# Tuning a minibinder against a MarR family regulator

The target is a bacterial DNA-binding transcriptional regulator of the MarR family. The binding site is mostly helical, with some loop residues, and mixes hydrophobic, polar and charged side chains.

Target sequence: MRIYAKYPMYNMDDNEQVERETPTTVSDNVLISLRRIIQAIDLHSRQLVRQHGITTPQLIILKQIHDNQPITVSKVAKQISLKQATVTDILNRLEKKGLVQREKDTGDRRQVLVKETDAGKRLLDAAPSPLQETFLNKFENLEEWQKHMILSSLQLLGTLMTDDAVVTAAPILSTGILTETIENGSLGGKF

The binder has 65 residues and three helices.

Starting sequence: MDEQDFFFELIEKIEADPDSPEAQVNALDVGAFYALFLGDENDPDETPRDKRLKKAAKKVFDRYI

Co-folded model of the target and the binder:
């Protein structure tokens, strides 16, 4: 037994839907598109590992360190919007690979600072970006209104998908390093 | 680690009702996590819990992505 909502299903059932048996809805096409994006990220991440021995989160964090070193673990975590424990795990792996090193702050021995090594710098010079280079080139050649349409659509979609959710292993679309959405908290950076 | 608990919970929700629209949406989060954190990780620091999460997330990725 079907229990009808007040209006839409009652009015639509008889009138139009018969001609379009099982059409792919707009929401279905959004999910299909997201799956294709995730597949592309997976393929690129596998290529990074195969060719450079580094995962995508490791590359993102190494780039953040390169741009902001010397830097604390907590500040890296804040800038990338990942939990500090996750960033610490990634840093441990980068350090084991010889790509970063930790140092005590000479001015404040309670702080631990992270810097890239020479090997880390060479890896960054050789490695592709966290996004495919062909995508970045095509995106930069778009008209400004197209870039903003894509950005706005993804921001709205991200809002719709994170209701009630803790975004802990933030998808690549939500990391600040890829979109320059680094929170420039004038207060956050002064501590 | 809070992120591991979150993804175990999502995987449990997916497995409880795998054909639901909610499972398809939750599988996107698990799939993105798997895609980003998949490595050649023979990491000696990897715990049995890390291995269980990676294996479970791979099942979700292979089914839904």
């Amino acid at each position: 037994m079907r229990i009808y909502a007040k209006y839409p299903m009652y009015n639509m059932d008889d009138n139009e839907q018969v001609e379009r048996e099982t059409p792919t809805t707009v929401s279905d096409n959004v999910l299909i598109s997201l799956r294709r994006i995730i597949q592309a990220i997976d393929l690129h991440s596998r290529q990074l590992v195969r060719q450079h021995g580094i995962t995508t989160p490791q590359l993102i964090i190494l780039k953040q360190i390169h741009d902001n070193q010397p830097i604390t673990v907590s500040k890296v975590a804040k800038q990338i919007s990942l939990k500090q424990a996750t960033v610490t795990d990634i840093l441990n792996r980068l350090e084991k690979k010889g790509l970063v090193q930790r140092e005590k702050d000479t001015g404040d021995r309670r702080q631990v600072l992270v810097k890239e090594t020479d090997a880390g710098k060479r890896l960054l010079d050789a490695a592709p970006s966290p996004l495919q280079e062909t995508f970045l080139n095509k995106f930069e050649n778009l008209e400004e209104w197209q870039k903003h349409m894509i950005l706005s659509s993804l921001q709205l979609l991200g809002t719709l998908m994170t209701d009630d959710a803790v975004v802990t292993a933030a998808p690549i679309l939500s990391t600040g390093i890829l979109t320059e959405t680094i929170e420039n908290g004038s207060l956050g950076g002064k501590f | 680690m809070d992120e591991q608990d979150f993804f175990f919970e999502l995987i449990e929700k997916i497995e409880a009702d795998p054909d639901s629209p909610e499972a398809q949406v939750n599988a996107l989060d698990v799939g993105a996590f798997y895609a980003l954190f998949l490595g050649d990780e023979n990491d000696p620091d990897e715990t049995p819990r890390d291995k269980r999460l990676k294996k479970a997330a791979k099942k979700v990725f292979d089914r839904y992505i």

Every structure and binding outcome here comes from computer prediction, and none has been measured.

## Trial 1: What does A35S do?

Binder Ala35, in helix 2, rests against target Asp42 and makes a backbone hydrogen bond to target Ser45. Serine adds a hydroxyl.

Prediction: The variant ranks lower than the starting design and is dropped. It has no reliable bound arrangement to inspect, but the hydroxyl may be awkward in a close-fitting spot.

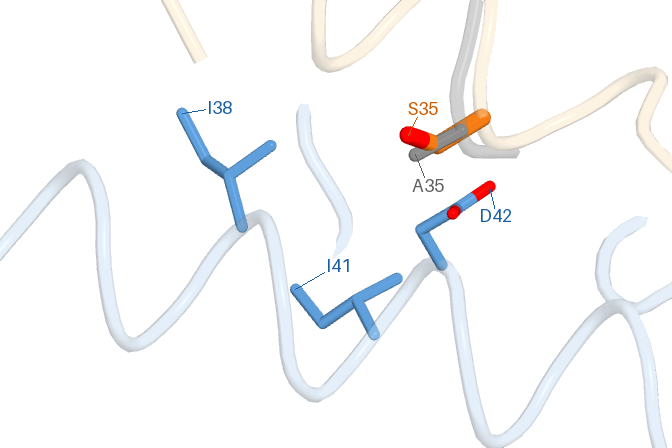
A35S overlaid on the earlier pose, with the old side chain in gray, the new one in orange, and target Ile38, Ile41 and Asp42 in blue. Here and below, any dashes link polar atoms that lie close in one sampled model; the description keeps to bonds found in a majority of the models.

## Trial 2: How does E3Q+I65T fare?

Binder Glu3, in helix 1, contacts target Lys83 and hydrogen-bonds to target Thr86. The binder's terminal Ile65 lies against target Ile38, with a backbone hydrogen bond to target Gln39.

Prediction: Binding is expected to be weaker, so the starting design stays. The binder's placement is uncertain. Losing a negative charge near lysine could matter, as could losing hydrophobic surface at the tail.

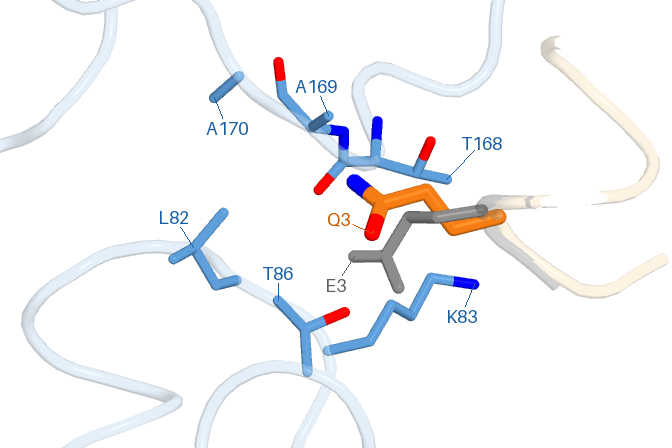
E3Q overlaid on the earlier pose, near target Leu82, Lys83 and Thr86.

## Trial 3: What comes of D45T+F61W?

Binder Asp45, in the loop after helix 2, forms a salt bridge with target Lys96. Binder Phe61, in helix 3, leans on target Asp42.

Prediction: The pair ranks lower and is set aside. No dependable complex emerges. Threonine cannot keep the salt bridge and tryptophan needs more room, so either could be responsible.

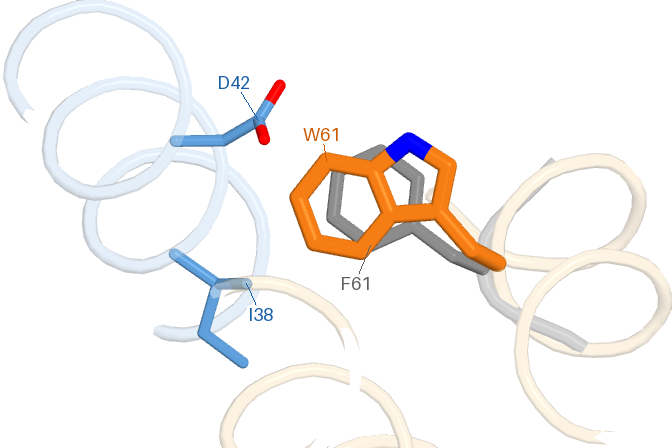
F61W overlaid on the earlier pose, beside target Ile38 and Asp42.

## Trial 4: What happens with D43K?

This substitution reverses the charge of binder Asp43, a loop residue that forms a salt bridge with target Arg93.

Prediction: The variant is predicted to bind more weakly and is not kept. Its contacts are uncertain, but losing the attraction to the arginine is a likely cause.

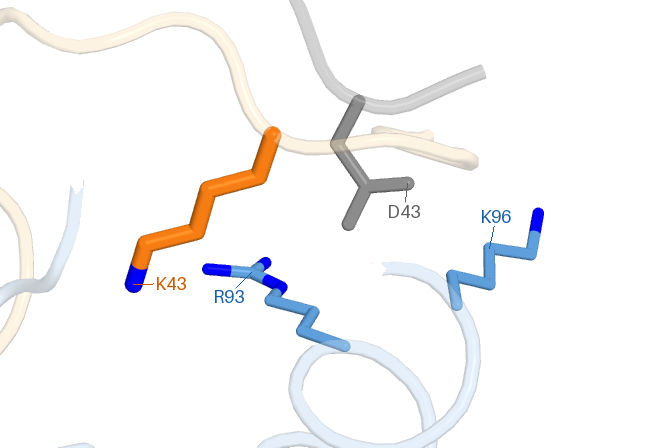
D43K overlaid on the earlier pose, with target Arg93 and Lys96.

## Trial 5: Where does E46D rank?

Binder Glu46, in the same loop, has no consistent target contact. Aspartate keeps the charge on a side chain one carbon shorter.

Prediction: It ranks far higher and becomes the best design so far. Binder Asp46 forms a salt bridge with target Arg93, and binder Asp45 and Ile65 now pack against target Arg93 and Gln39, respectively. The shorter, less flexible side chain probably holds its charge in a better place.

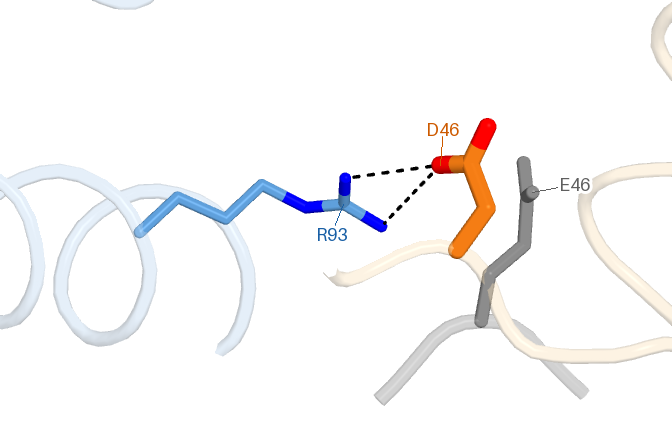
E46D beside target Arg93.

## Trial 6: What does Q24Y+L28W do?

Both substitutions enlarge helix 2 residues. Binder Gln24 grazes target Leu31, while binder Leu28 nestles against target Leu34 and Ile38.

Prediction: Modelled binding is much weaker than for the E46D design, which stays. With no trustworthy pose, one guess is that the rings crowd a surface that leucine already fits.

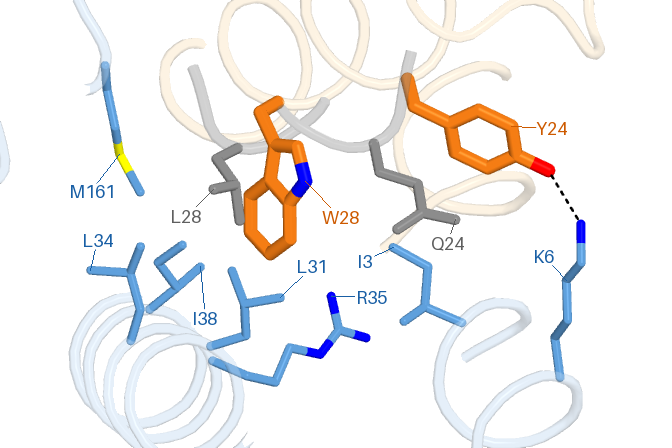
Q24Y+L28W with target Leu31, Leu34 and Ile38.

## Trial 7: How does F33Y+E41A+D50L compare?

Binder Phe33, in helix 2, contacts target Ile172. Binder Glu41 (loop) and Asp50 (helix 3) form salt bridges with target Arg46 and Arg93, respectively.

Prediction: This set ranks lower and is discarded. Binder Tyr33 finds no steady partner, Ala41 only brushes target Val49, and Leu50 hardly reaches target Arg93, which also loses its packing with binder Asp45. The missing salt bridges plausibly contribute, though the lost aromatic contact may too.

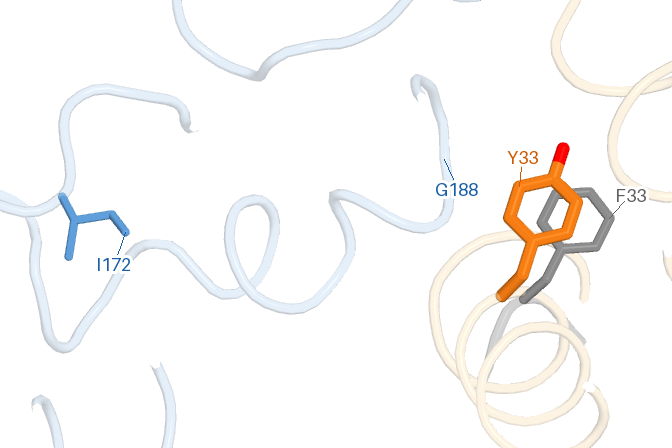
F33Y with target Ile172 and Gly188.

## Trial 8: What follows from D2N+G31F+I65Q?

Binder Asp2, near the N-terminus, lightly touches target Lys83, and binder Gly31, in helix 2, skims target Ile38. Binder Ile65 lies against target Arg35, Ile38 and Gln39.

Prediction: The combination ranks far lower and goes no further. It cannot be placed reliably. Crowding by the new ring or loss of the hydrophobic tail contact could explain the fall.

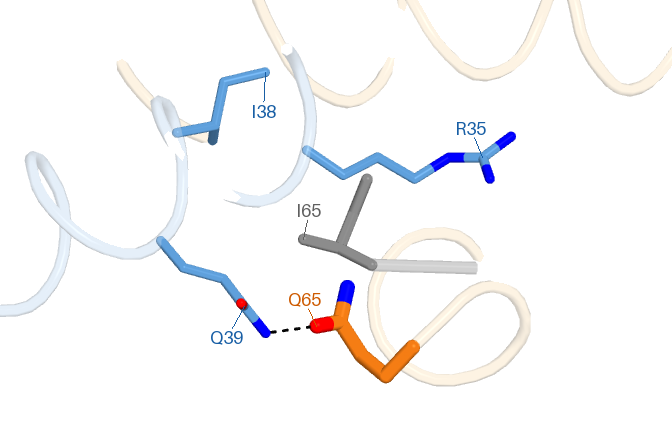
I65Q with target Arg35, Ile38 and Gln39.

## Trial 9: What is the effect of V25Y+A35W?

In helix 2, binder Val25 just reaches target Met161, while binder Ala35 sits against target Ile41 and Asp42.

Prediction: Much weaker binding is predicted, and neither substitution is kept. The pose is unresolved. Together with the serine result, this suggests little room around binder Ala35, although the tyrosine may share the blame.

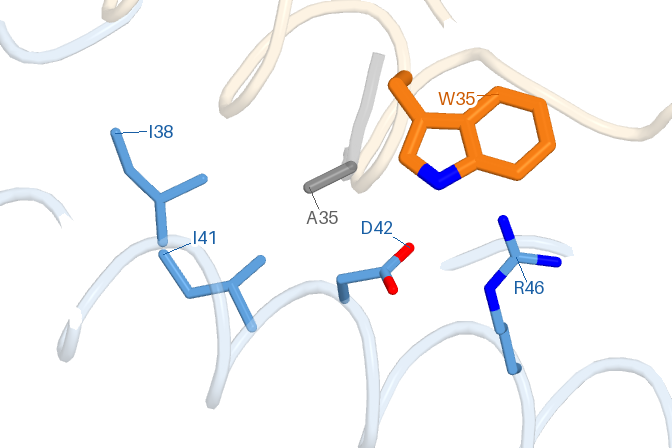
A35W overlaid on the earlier pose, near target Ile38, Ile41, Asp42 and Arg46.

## Trial 10: How does F6E+F7I+D29F fare?

In helix 1, binder Phe6 has no stable target contact and Phe7 meets target Ile172. Binder Asp29, in helix 2, grazes target Pro171 and Ile172.

Prediction: The variant is predicted to bind more tightly, and all three substitutions carry forward. Binder Glu6 forms a salt bridge with target Lys83 and contacts target Val167, while binder Phe29 settles against target Met161 and Thr162. Binder Ile7 has no steady contact, and Phe33 leaves target Ile172. The new charge pair and aromatic packing probably outweigh those losses, but their shares cannot be separated.

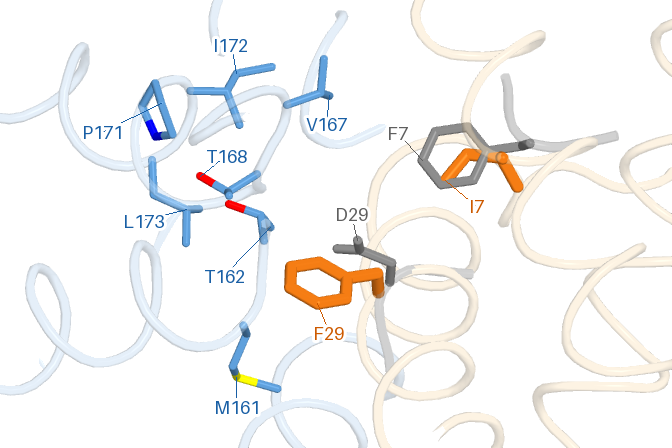
F7I+D29F with target Met161, Thr162, Pro171 and Ile172.

## Trial 11: What happens with A35H+L36K?

Binder Ala35 contacts target Ile41 and Asp42. Its helix 2 neighbour Leu36 rests on target Ile41, Thr56 and Ala169.

Prediction: The pair ranks far lower than the best design so far and is dropped. No convincing complex forms in the model. Histidine may be too bulky, and lysine may bring charge into a largely nonpolar patch.

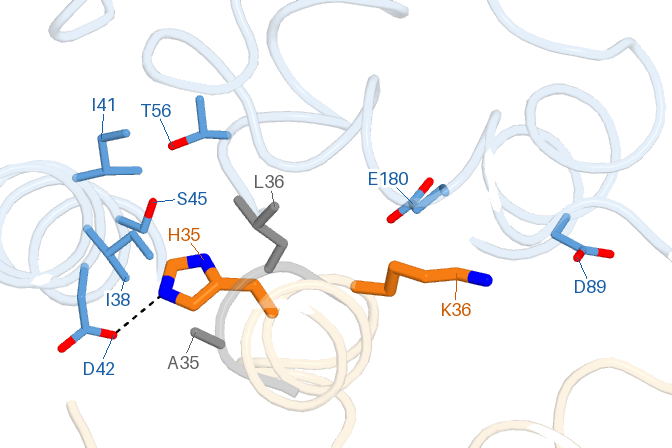
A35H+L36K with target Ile41, Asp42, Ser45 and Thr56.

## Trial 12: What does D40A do?

Binder Asp40, in the loop, lies against target Val49. Alanine removes its charge.

Prediction: The ranking is essentially unchanged, so aspartate stays. Binder Ala40 contacts target Ser45 and Arg46. Elsewhere, binder Met1 loses a backbone hydrogen bond to target Lys83, and binder Asp45 stops packing against target Arg93. These shifts may cancel, and this particular charge seems dispensable.

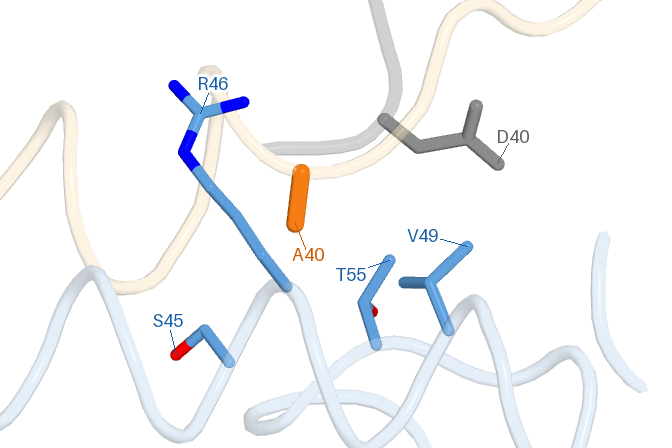
D40A with target Ser45, Arg46 and Val49.

## Trial 13: Where does D43L rank?

Binder Asp43 still pairs with target Arg93. Leucine has a similar branched shape but no charge.

Prediction: It ranks far lower and is rejected. Binder Leu43 merely brushes target Thr55, and the pose shifts. Binder Phe29 trades target Thr162 for Ala170 and Leu173, while binder Asp40 leaves target Val49. Since both lysine and leucine lose here, the negative charge is probably what matters.

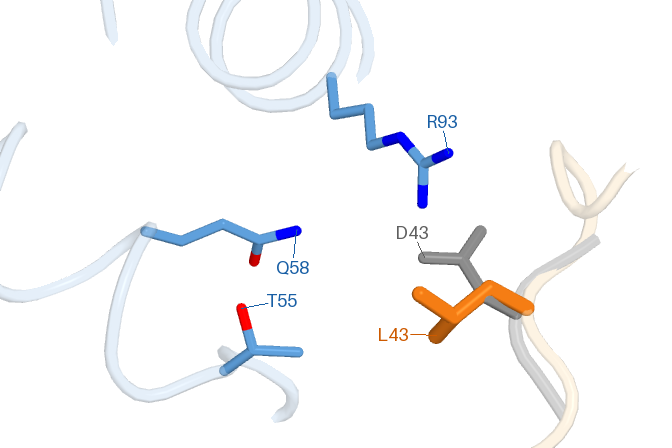
D43L with target Thr55, Gln58 and Arg93.

## Trial 14: What comes of A35P+F61M?

Binder Ala35 lies against target Ile41 and Asp42, and binder Phe61 covers target Ile38 and Asp42.

Prediction: Computed binding is much weaker, and the best design so far stands. Binder Pro35 keeps alanine's contacts, but Met61 only skims the ring's former partners. Binder Ala32 and Leu36 lose their packing with target Ile38 and Ile41, respectively. Proline may distort helix 2, and methionine may be a poor stand-in for a flat ring.

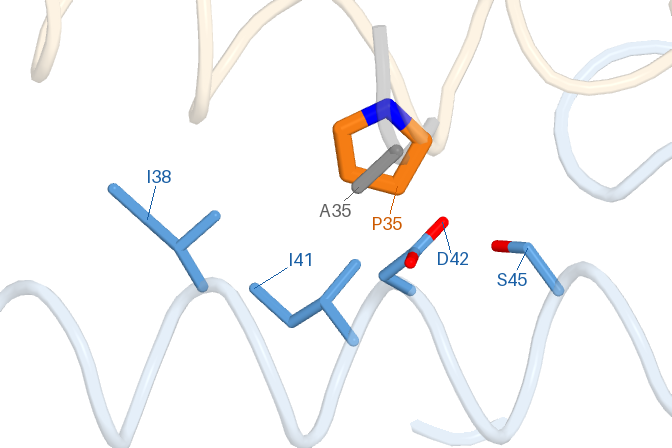
A35P with target Ile38, Ile41, Asp42 and Ser45.

## Trial 15: How does Q4M+G39V compare?

Binder Gln4, in helix 1, has no regular target partner. Binder Gly39, in the loop, makes glancing contact with target Arg46.

Prediction: The pair ranks higher, and both substitutions are kept. Binder Val39 fits against target Ser45 and Arg46, while Met4 only grazes target Asp89. Binder Asp50 also comes near that like-charged residue. Valine's added packing is a plausible reason for the gain, though it is not tested alone.

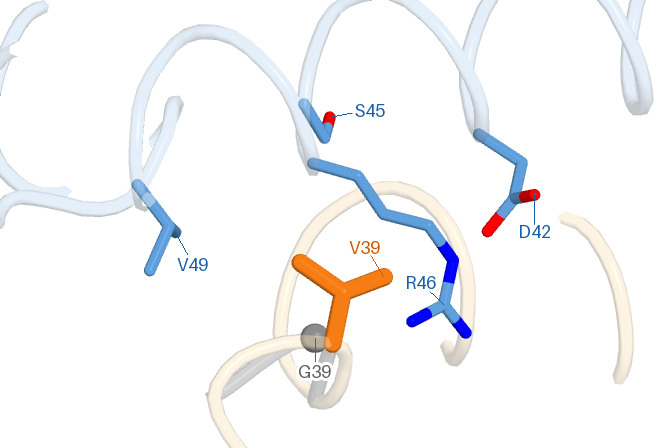
G39V with target Asp42, Ser45, Arg46 and Val49.

## Trial 16: What is the effect of R63L+I65R?

Binder Arg63, in helix 3, makes no lasting target contact. Binder Ile65 rests on target Ile38 and makes backbone hydrogen bonds to target Arg35 and Gln39.

Prediction: This variant is predicted to bind more weakly and is set aside. Binder Leu63 also lacks a partner, Arg65 only brushes target Arg35 and Gln39, and binder Met1 loses its hydrogen bond to target Lys83. The new arginine may give up hydrophobic packing while repelling target Arg35.

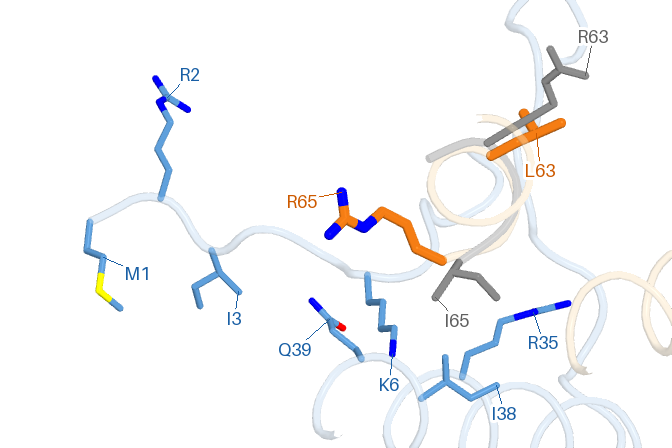
R63L+I65R with target Arg35, Ile38 and Gln39.

## What the predictions favor

The best design overall comes from trial 15. It carries Q4M+F6E+F7I+D29F+G39V+E46D, ranks far higher than the start and has a confidently predicted interface.

Final sequence: MDEMDEIFELIEKIEADPDSPEAQVNALFVGAFYALFLVDENDPDDTPRDKRLKKAAKKVFDRYI

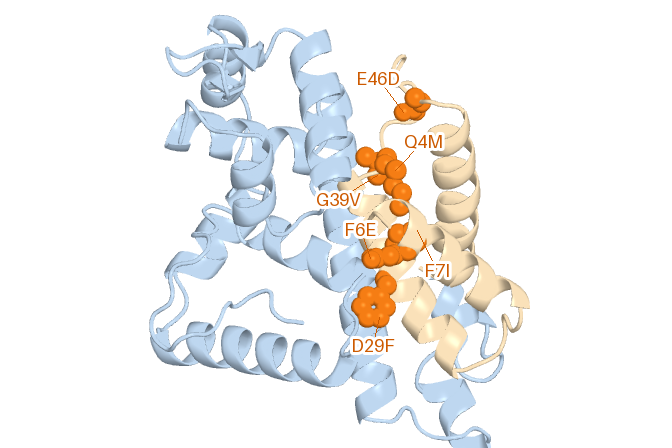
The final complex, with the target in pale blue, the binder in pale orange and side chains that differ from the start as orange spheres.

The predictions favor a close-fitting hydrophobic face. Binder Leu28, Ala32, Ala35, Leu36, Phe61 and Ile65 cover the target helix bearing Leu34, Ile38, Ile41 and Asp42. Binder position 35 appears to need alanine: every replacement tried ranks lower, although only serine is tested alone.

They also favor acidic side chains facing the target's basic residues. Binder Asp43, Asp46 and Asp50 pair with target Arg93, binder Asp45 with target Lys96, and binder Glu6 with target Lys83. The evidence is clearest at binder positions 43 and 46, where single substitutions point to aspartate.

Hydrophobic additions appear welcome at binder Phe29, against target Met161, and binder Val39, against target Ser45 and Arg46, though each arrives with other substitutions. The predictions argue against adding bulk, charge or proline to the central hydrophobic face, making the terminal isoleucine polar, or removing the aspartates around target Arg93.